# Designing a minibinder against an ECF-family sigma factor

The target is an ECF-family RNA polymerase sigma factor from Myxococcota.

Target sequence: MSLIEAAYRQHGHLVLRRARRLLGNEQEAREILQDVFASLLGEPGQLDGKGPMVGWLYGATTHACLNRIRDHKNRLRLLDTHVAPLQQESAAASAENALLTRELLAQLPGDLAQVAVHYYSDEMTHEEIARVMGCSRRHVGNLLERLKATLSDRMREGSSSP

Starting minibinder: MSEAERALAEAFDELREDLREFARRRREQYGSVDAEEIYDEFKAKARKRGIWPKTAAGARAARRLIMERIREL

Co-folded model of the target and the binder:
């Protein structure tokens, strides 16, 4: 059994489960599964068993799903139905407590969309995000600052100006 | 520990054997189990029970609590 076949048997279900959660569509999730494992072939350090392959797969799956969300606007209606925030039981609708929709994710640059998912949907710390995204904790902090500024601007744009 | 965190800890204790069995089935089926799988399984059950935190800060605190307990499985 090749290294890629072994990795697929051991971890393919993780990629598929993640993709189903993010996309809400079985056919698209299976396409992500194939794309992520095809991309793994181009990552020589991951197949050697010395790298953090599970972490890489998690990040790559998230990235690929978010790119698909950005490319396919008609899927935003499905996300609004199933991942809409629990409005209103709490009166606090601050940017710190905002829940993300597929519509908002589709409007964000790729790295901001990814950090938003890890921070708000995955409940990760800055350190956990840094590991999954392969960057420094300081860079995660910078991304979150930019994310919050971008969300603030889009809330104003949605109410009064573009 | 907050009241919400106590409720989550109690729910985890109630589900501990179910989560061990879930992990055992994944190891048999795939050769390994990932902590994120167990976390997602618990989170889904907690949401169904209506005890999952409603704020991002609360949810991050819940993740820390639950991930520590998952390591003990």
């Amino acid at each position: 059994m090749s290294l890629i076949e072994a990795a697929y048997r051991q971890h393919g279900h993780l990629v598929l489960r993640r993709a189903r959660r993010l996309l809400g569509n079985e056919q698209e999730a299976r396409e992500i599964l194939q794309d992520v494992f095809a991309s793994l072939l181009g990552e020589p350090g991951q197949l050697d068993g010395k790298g953090p392959m599970v972490g890489w797969l998690y990040g790559a799956t998230t990235h690929a799903c978010l790119n698909r969300i950005r490319d396919h606007k008609n899927r935003l209606r499905l996300l609004d139905t199933h991942v809409a925030p629990l409005q209103q039981e709490s009166a606090a609708a601050s940017a710190e407590n905002a829940l993300l929709t597929r519509e908002l994710l589709a409007q964000l640059p790729g790295d901001l969309a990814q950090v938003a998912v890890h921070y708000y949907s995955d409940e990760m710390t800055h350190e956990e995000i840094a590991r999954v995204m392969g960057c420094s904790r300081r860079h995660v902090g910078n991304l979150l600052e930019r994310l919050k500024a971008t969300l603030s601007d889009r809330m104003r744009e949605g109410s009064s100006s573009p | 520990m907050s009241e919400a965190e106590r409720a989550l800890a109690e729910a985890f204790d109630e589900l501990r054997e179910d989560l061990r069995e879930f992990a055992r089935r994944r190891r048999e089926q795939y050769g390994s189990v990932d902590a994120e799988e167990i976390y997602d399984e618990f989170k889904a059950k907690a949401r169904k029970r209506g005890i999952w935190p409603k704020t991002a800060a609360g949810a991050r605190a819940a993740r820390r609590l639950i991930m520590e307990r998952i390591r003990e499985l």

All structures and outcomes described here come from computation, and none has been measured in an experiment.

## 1. What does D40Y do to the starting binder?

D40Y ranks lower. The original aspartate, on binder helix 2, forms salt bridges with target R17 and R21. Tyrosine removes that negative charge and adds bulk, which may be costly in this design. The mutant cannot be placed reliably on the target, so its contacts are unknown, and the starting design stays.

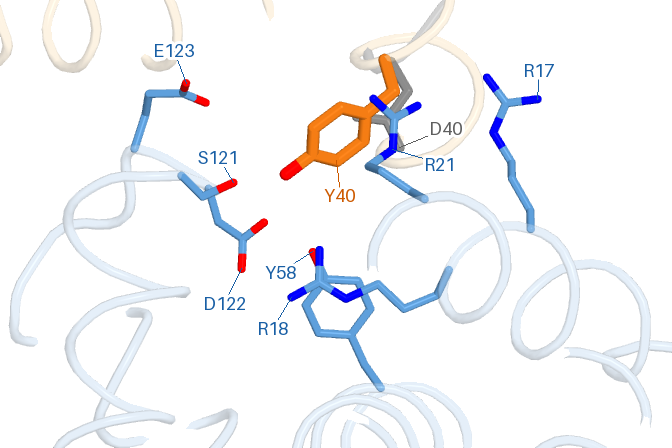
D40Y is overlaid on the earlier design's pose, with the old side chain gray, the new one orange and target residues, including R17, R21 and D122, blue. Here and below, any dashes link polar atoms that lie close in one sampled model; a bond that most other predictions lack is treated as absent in the text.

## 2. How does G58A in binder helix 3 fare?

With G58A, computed binding goes up. Neither glycine nor alanine makes a lasting contact with the target, but nearby binder R60 gains a hydrogen bond to the backbone of target Y119. Alanine favors helices more than glycine does, so it may help indirectly by steadying helix 3. G58A is carried forward.

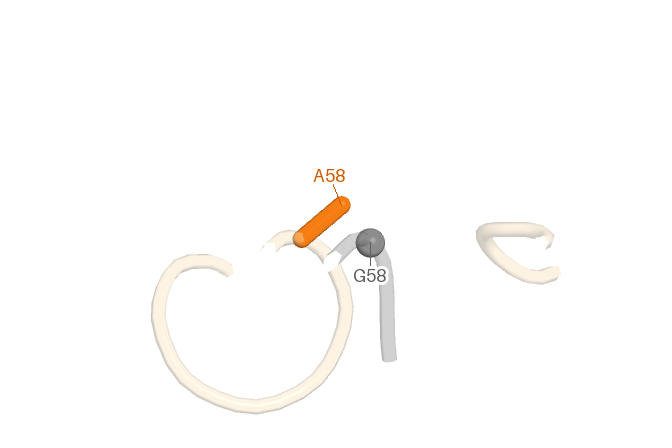
G58A is shown with no target residue close enough to be drawn.

## 3. What happens when D40Y is added to G58A?

D40Y ranks worse than the best design so far. Binder D40 had a salt bridge with target R21. The tyrosine instead rests against R21 and hydrogen-bonds to target D122 and the S121 backbone. Elsewhere, binder A56 and R60 gain contact with target E96 and M124, respectively. In this setting, the gains apparently do not repay the lost charge pair, and D40 is kept.

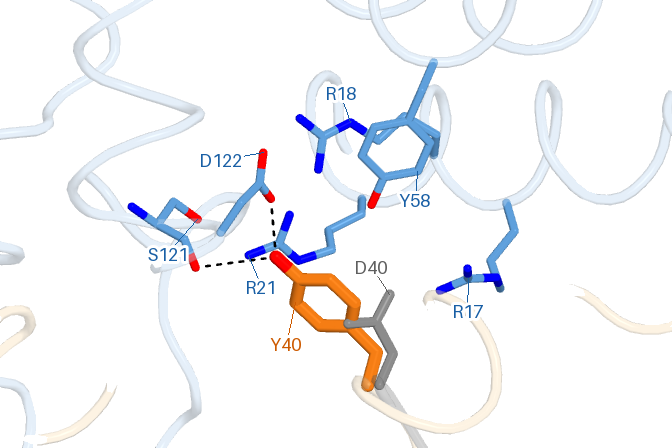
D40Y is shown near target R17, R21, S121 and D122.

## 4. What is the effect of E36I+E37V+A59Y?

E36I+E37V+A59Y is predicted to weaken binding greatly. On binder helix 2, E36 lay against target Y58, while E37 hydrogen-bonded to target H13 and touched L14. On helix 3, binder A59 sat against target E123.

The mutant has no dependable modelled position. Removing acids beside an arginine-rich surface, putting beta-branched residues in a helix and crowding a small side chain's site could each contribute. None is isolated here, and all are dropped.

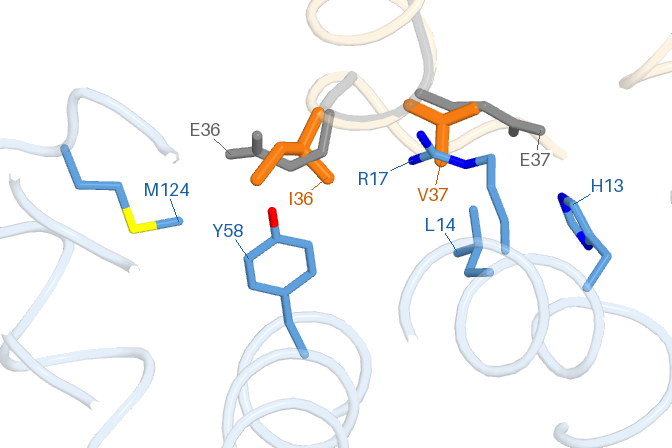
E36I+E37V is overlaid on the earlier design's pose near target H13, L14, R17 and Y58.

## 5. Where does R26D+Q29E+E36F rank?

R26D+Q29E+E36F ranks higher. On binder helix 1, R26 only grazed target H13, whereas D26 forms a salt bridge with target R17. Binder position 29 has no regular partner before or after. On helix 2, F36 keeps the contact that E36 had with target Y58 and also reaches M124, both suitable neighbors for an aromatic ring.

The binder shifts, bringing its F22 and E37 to target R17 and giving up some hydrogen bonds, including that from E37 to target H13. Better charge matching and hydrophobic contact are both plausible causes, but their shares cannot be separated. All three substitutions are carried forward.

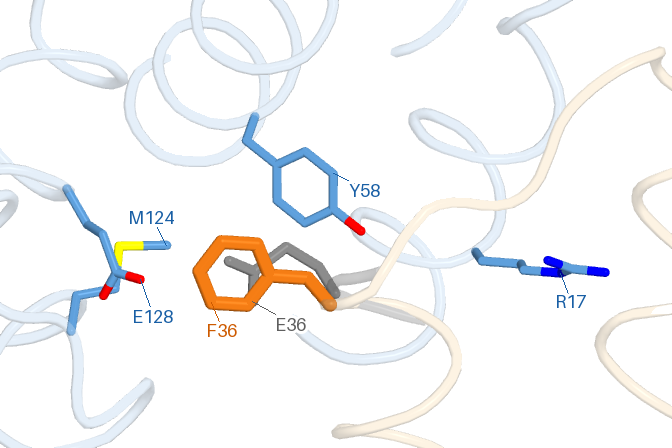
E36F is shown with target R17, Y58, M124 and E128.

## 6. How does the binder respond to Y30G?

Y30G reduces predicted binding. The tyrosine on binder helix 1 lay against target H13, while glycine only brushes target Q10. The binder moves and finds other contacts, including one between its D26 and target H13, but these seem not to replace the ring. Glycine may also loosen the helix. Y30 stays.

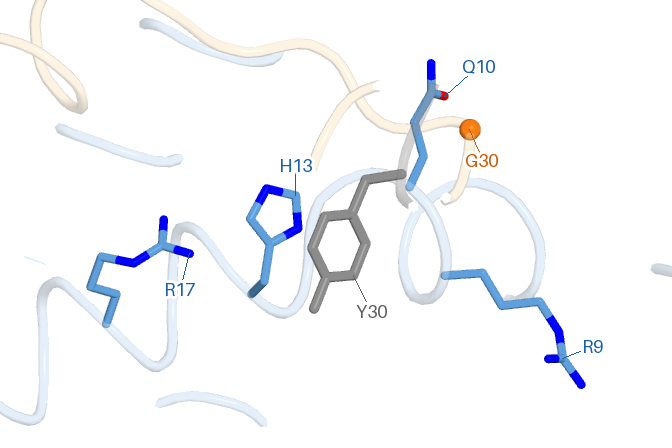
Y30G is shown beside target R9, Q10, H13 and R17.

## 7. What does R64E do?

R64E leaves predicted binding essentially unchanged. Neither arginine nor glutamate at this position on binder helix 3 engages the target consistently, which probably explains why even a charge reversal is tolerated. The best design so far keeps R64.

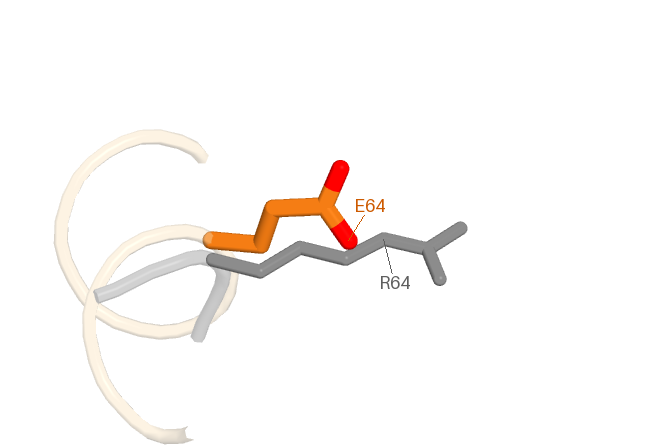
R64E is shown without target residues, as none lies close enough.

## 8. How does D40Y fare alongside R26D+Q29E+E36F+G58A?

Here D40Y is predicted to strengthen binding. The binder trades its aspartate's salt bridge with target R21 for a ring that lies against target R21 and D122, with hydrogen bonds to D122 and the S121 backbone. The pose also shifts to engage a binder loop: S32 hydrogen-bonds to the backbone of target Q10, and D34 touches target L14 and pairs with R17. Binder E37 lets go of target L14 and loses its salt bridge to R17.

The tyrosine made the same hydrogen bonds in mutant 3, which ranked worse, so they alone cannot explain the gain. The two backgrounds differ by R26D+Q29E+E36F, which may allow a pose that suits both tyrosine and loop. D40Y is carried forward.

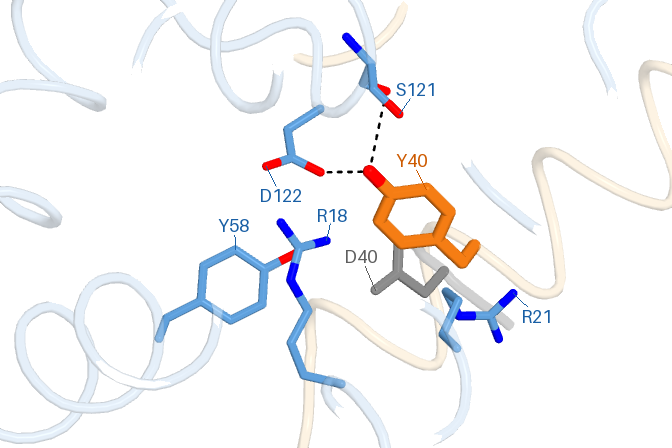
D40Y is shown among target R18, R21, Y58, S121 and D122.

## 9. What follows from D26N?

With D26N, computed binding goes down. Asparagine is about the size of aspartate but neutral, and the salt bridge to target R17 becomes a hydrogen bond. As the binder shifts, its F22 leaves target R17, its S32 leaves Q10 and its D34 leaves L14. Such a close comparison suggests that the charge itself matters. D26 is retained.

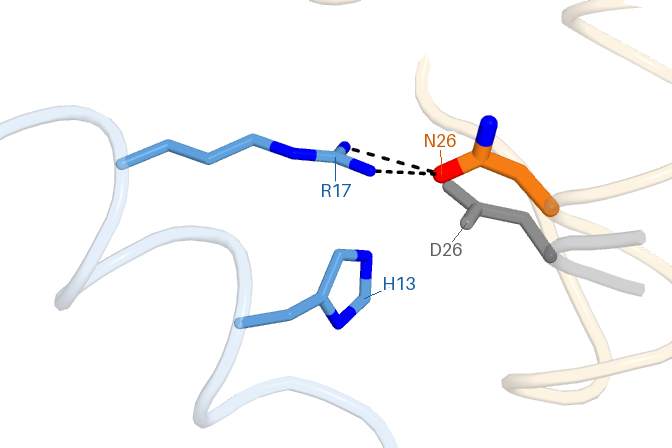
D26N is shown next to target H13 and R17.

## 10. How does D26W compare?

D26W ranks far lower than the best design so far. Tryptophan leans on target H13, and the aspartate's salt bridge to target R17 is gone. Binder E37 and E41 pair with R17 in a shifted pose, but binder S32 and D34 lose their hold on the target. The lost charge and added bulk probably displace the loop together, and the substitution is discarded.

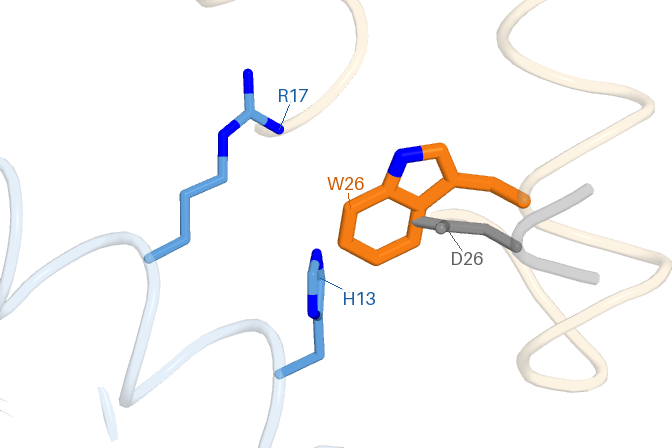
D26W is shown with target H13 and R17.

## 11. What comes of Y30L+S32Q+T55I?

Y30L+S32Q+T55I sharply reduces predicted binding. Binder Y30 had rested on target H13, and binder S32 had hydrogen-bonded to the backbone of target Q10. T55, in another binder loop, had no regular partner. No trustworthy bound arrangement emerges for the mutant. Losing the aromatic ring is a plausible cause, given mutant 6, but the loop substitutions may contribute too. None is kept.

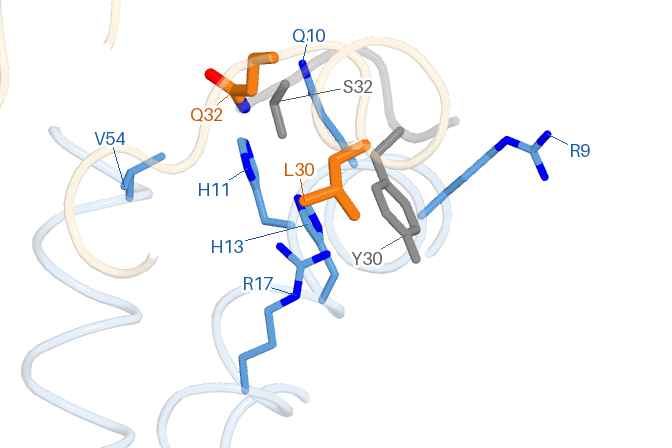
Y30L+S32Q is overlaid on the earlier design's pose near target Q10, H11 and H13.

## 12. How does F22D+Y40T+R60E rank?

F22D+Y40T+R60E ranks far worse. It alters every binder helix: F22 had touched target R17, Y40 had engaged target R21, S121 and D122, and R60 had hydrogen-bonded to target Y119 while lying along E123 and M124.

The mutant's placement is too uncertain to give new contacts. It loses aromatic surface and puts an acid near target E123, either of which could hurt, although no single substitution can be blamed. The best design so far stands.

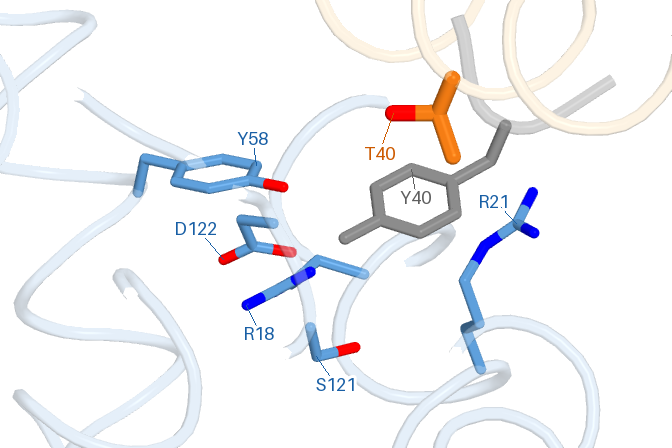
Y40T is shown near target R21, Y58, S121 and D122.

## 13. What happens with D26P+D34S+R63D?

With D26P+D34S+R63D, computed binding goes down steeply. Binder D26 and D34 had formed salt bridges with target R17. Binder R63, on helix 3, had paired with target E128 and hydrogen-bonded to the D122 backbone.

The mutant cannot be positioned with any certainty. It removes partners for target R17, risks distorting helix 1 with proline and offers an acid to an acidic patch. These effects may well add up, and the set is dropped.

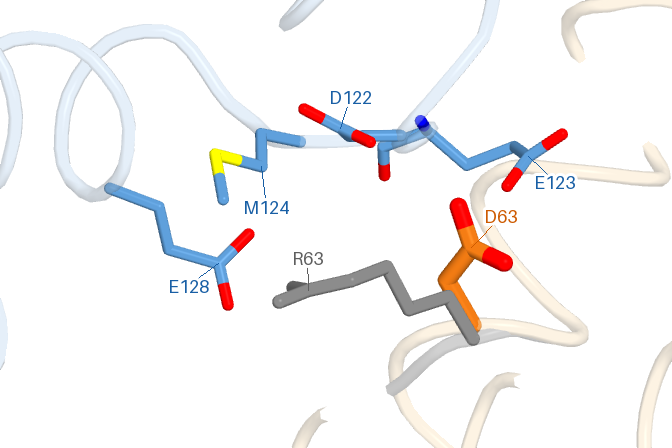
R63D is overlaid on the earlier design's pose beside target D122, E123, M124 and E128.

## 14. What is the effect of E72G?

E72G ranks about the same as the best design so far. The position lies at the end of binder helix 3, without lasting target contact before or after. Glycine's flexibility probably costs little so near the end of the chain. E72 stays.

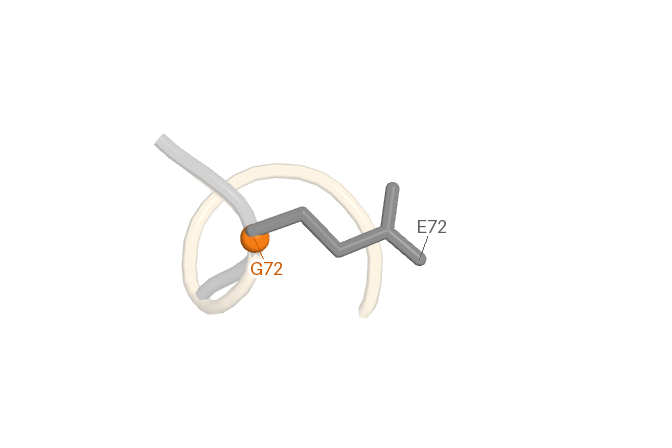
E72G is shown with no target residue near enough to appear.

## 15. How does Y30G+S32T+F36E fare?

Y30G+S32T+F36E is predicted to weaken binding markedly. Binder G30 only skims target R9, where tyrosine had covered H13. Binder T32 preserves hydrogen bonding to the backbone of target Q10. Binder F36 had touched target L14 and Y58, but glutamate reaches only Y58.

Salt bridges also rearrange: binder D34 loses target R17, and binder E37 switches from target R21 to R17. The missing aromatic rings are the likeliest cause of the decline, though this mutant cannot prove it. Nothing is carried forward.

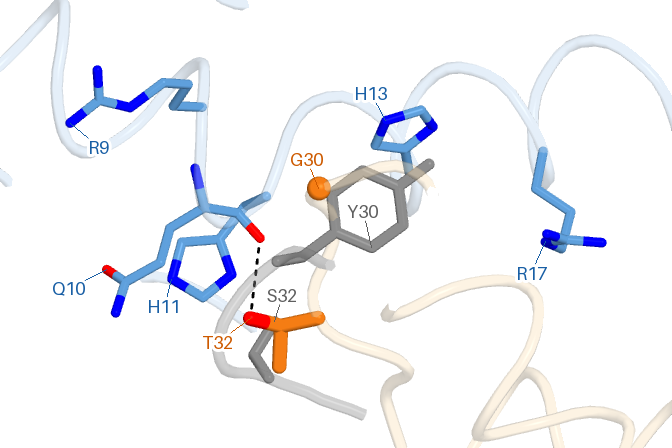
Y30G+S32T is shown near target R9, Q10, H11 and H13.

## 16. What does S32T do alone?

With S32T, predicted binding is about unchanged. Threonine has a hydroxyl like serine, keeps the hydrogen bond to the backbone of target Q10 and adds contact with target H11. This tolerance points toward Y30G, F36E or both as the source of the previous loss. S32 is retained.

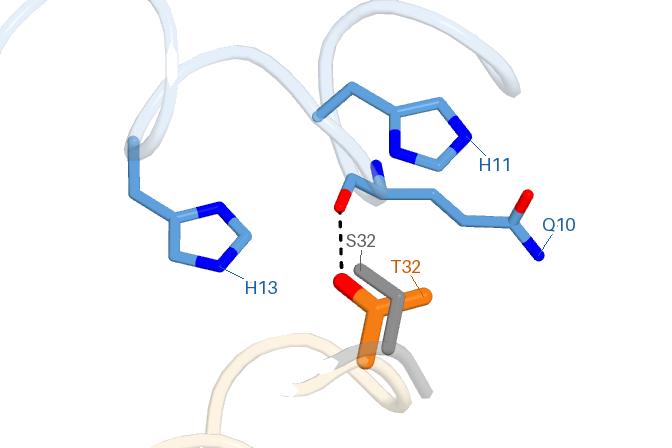
S32T is shown beside target Q10, H11 and H13.

## 17. Where does R60I rank?

R60I ranks far lower. Isoleucine on binder helix 3 still touches target Y119 and E123, but it loses M124 and cannot reproduce arginine's hydrogen bonds to the Y119 side chain and backbone. The pose shifts, and binder F22, S32 and D34 lose contacts as well. Arginine's reach and polar tip appear to help orient the whole binder, and R60 stays.

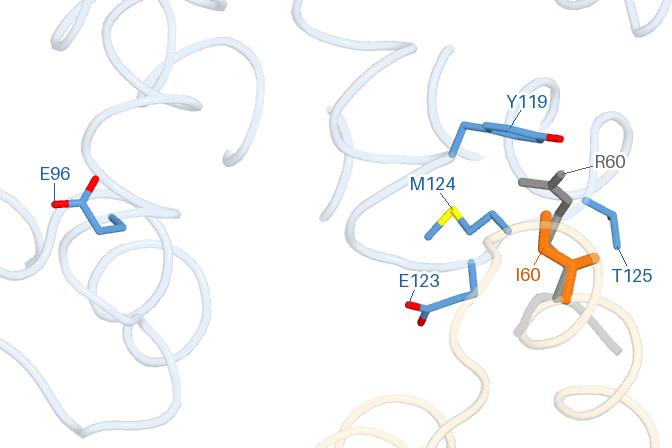
R60I is shown among target E96, Y119, E123, M124 and T125.

## The resulting design and what the target favors

The best design overall is mutant 8, which carries R26D+Q29E+E36F+D40Y+G58A. It ranks far higher than the start, and its interface is predicted with confidence.

Final sequence: MSEAERALAEAFDELREDLREFARRDREEYGSVDAFEIYYEFKAKARKRGIWPKTAAAARAARRLIMERIREL

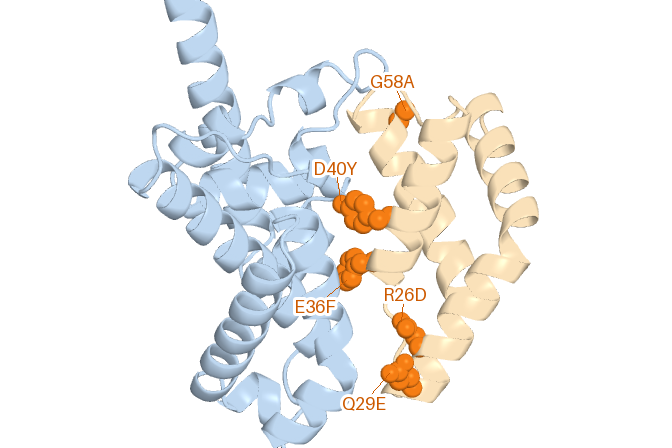
The final complex shows the target in pale blue and the binder in pale orange, with side chains that differ from the start as orange spheres.

The predictions favor a binder that matches two oppositely charged patches. Facing target R17 and R21, they favor acids at binder positions 26, 34 and 37, with the clearest evidence for D26. Aromatic side chains surround these acids: binder F22 meets target R17, Y30 meets target H13, and F36 meets target L14 and Y58. At binder position 32, either serine or threonine suits the backbone of target Q10.

Facing the acidic stretch from target Y119 to E128, the predictions favor long, basic hydrogen-bond donors. Binder R60 is the best supported, while K43 and R63 form modelled salt bridges but were never changed alone. Binder Y40 spans both patches, yet is favored only with R26D+Q29E+E36F present. Away from direct contact, alanine is preferred to glycine at binder position 58, while the substitutions tried at 64 and 72 make little difference.

The predictions argue against a neutral or bulky residue at binder position 26, against removing the ring at 30 and against a short hydrophobic side chain at 60. Combinations that strip several established charge pairs or aromatic contacts are also disfavored.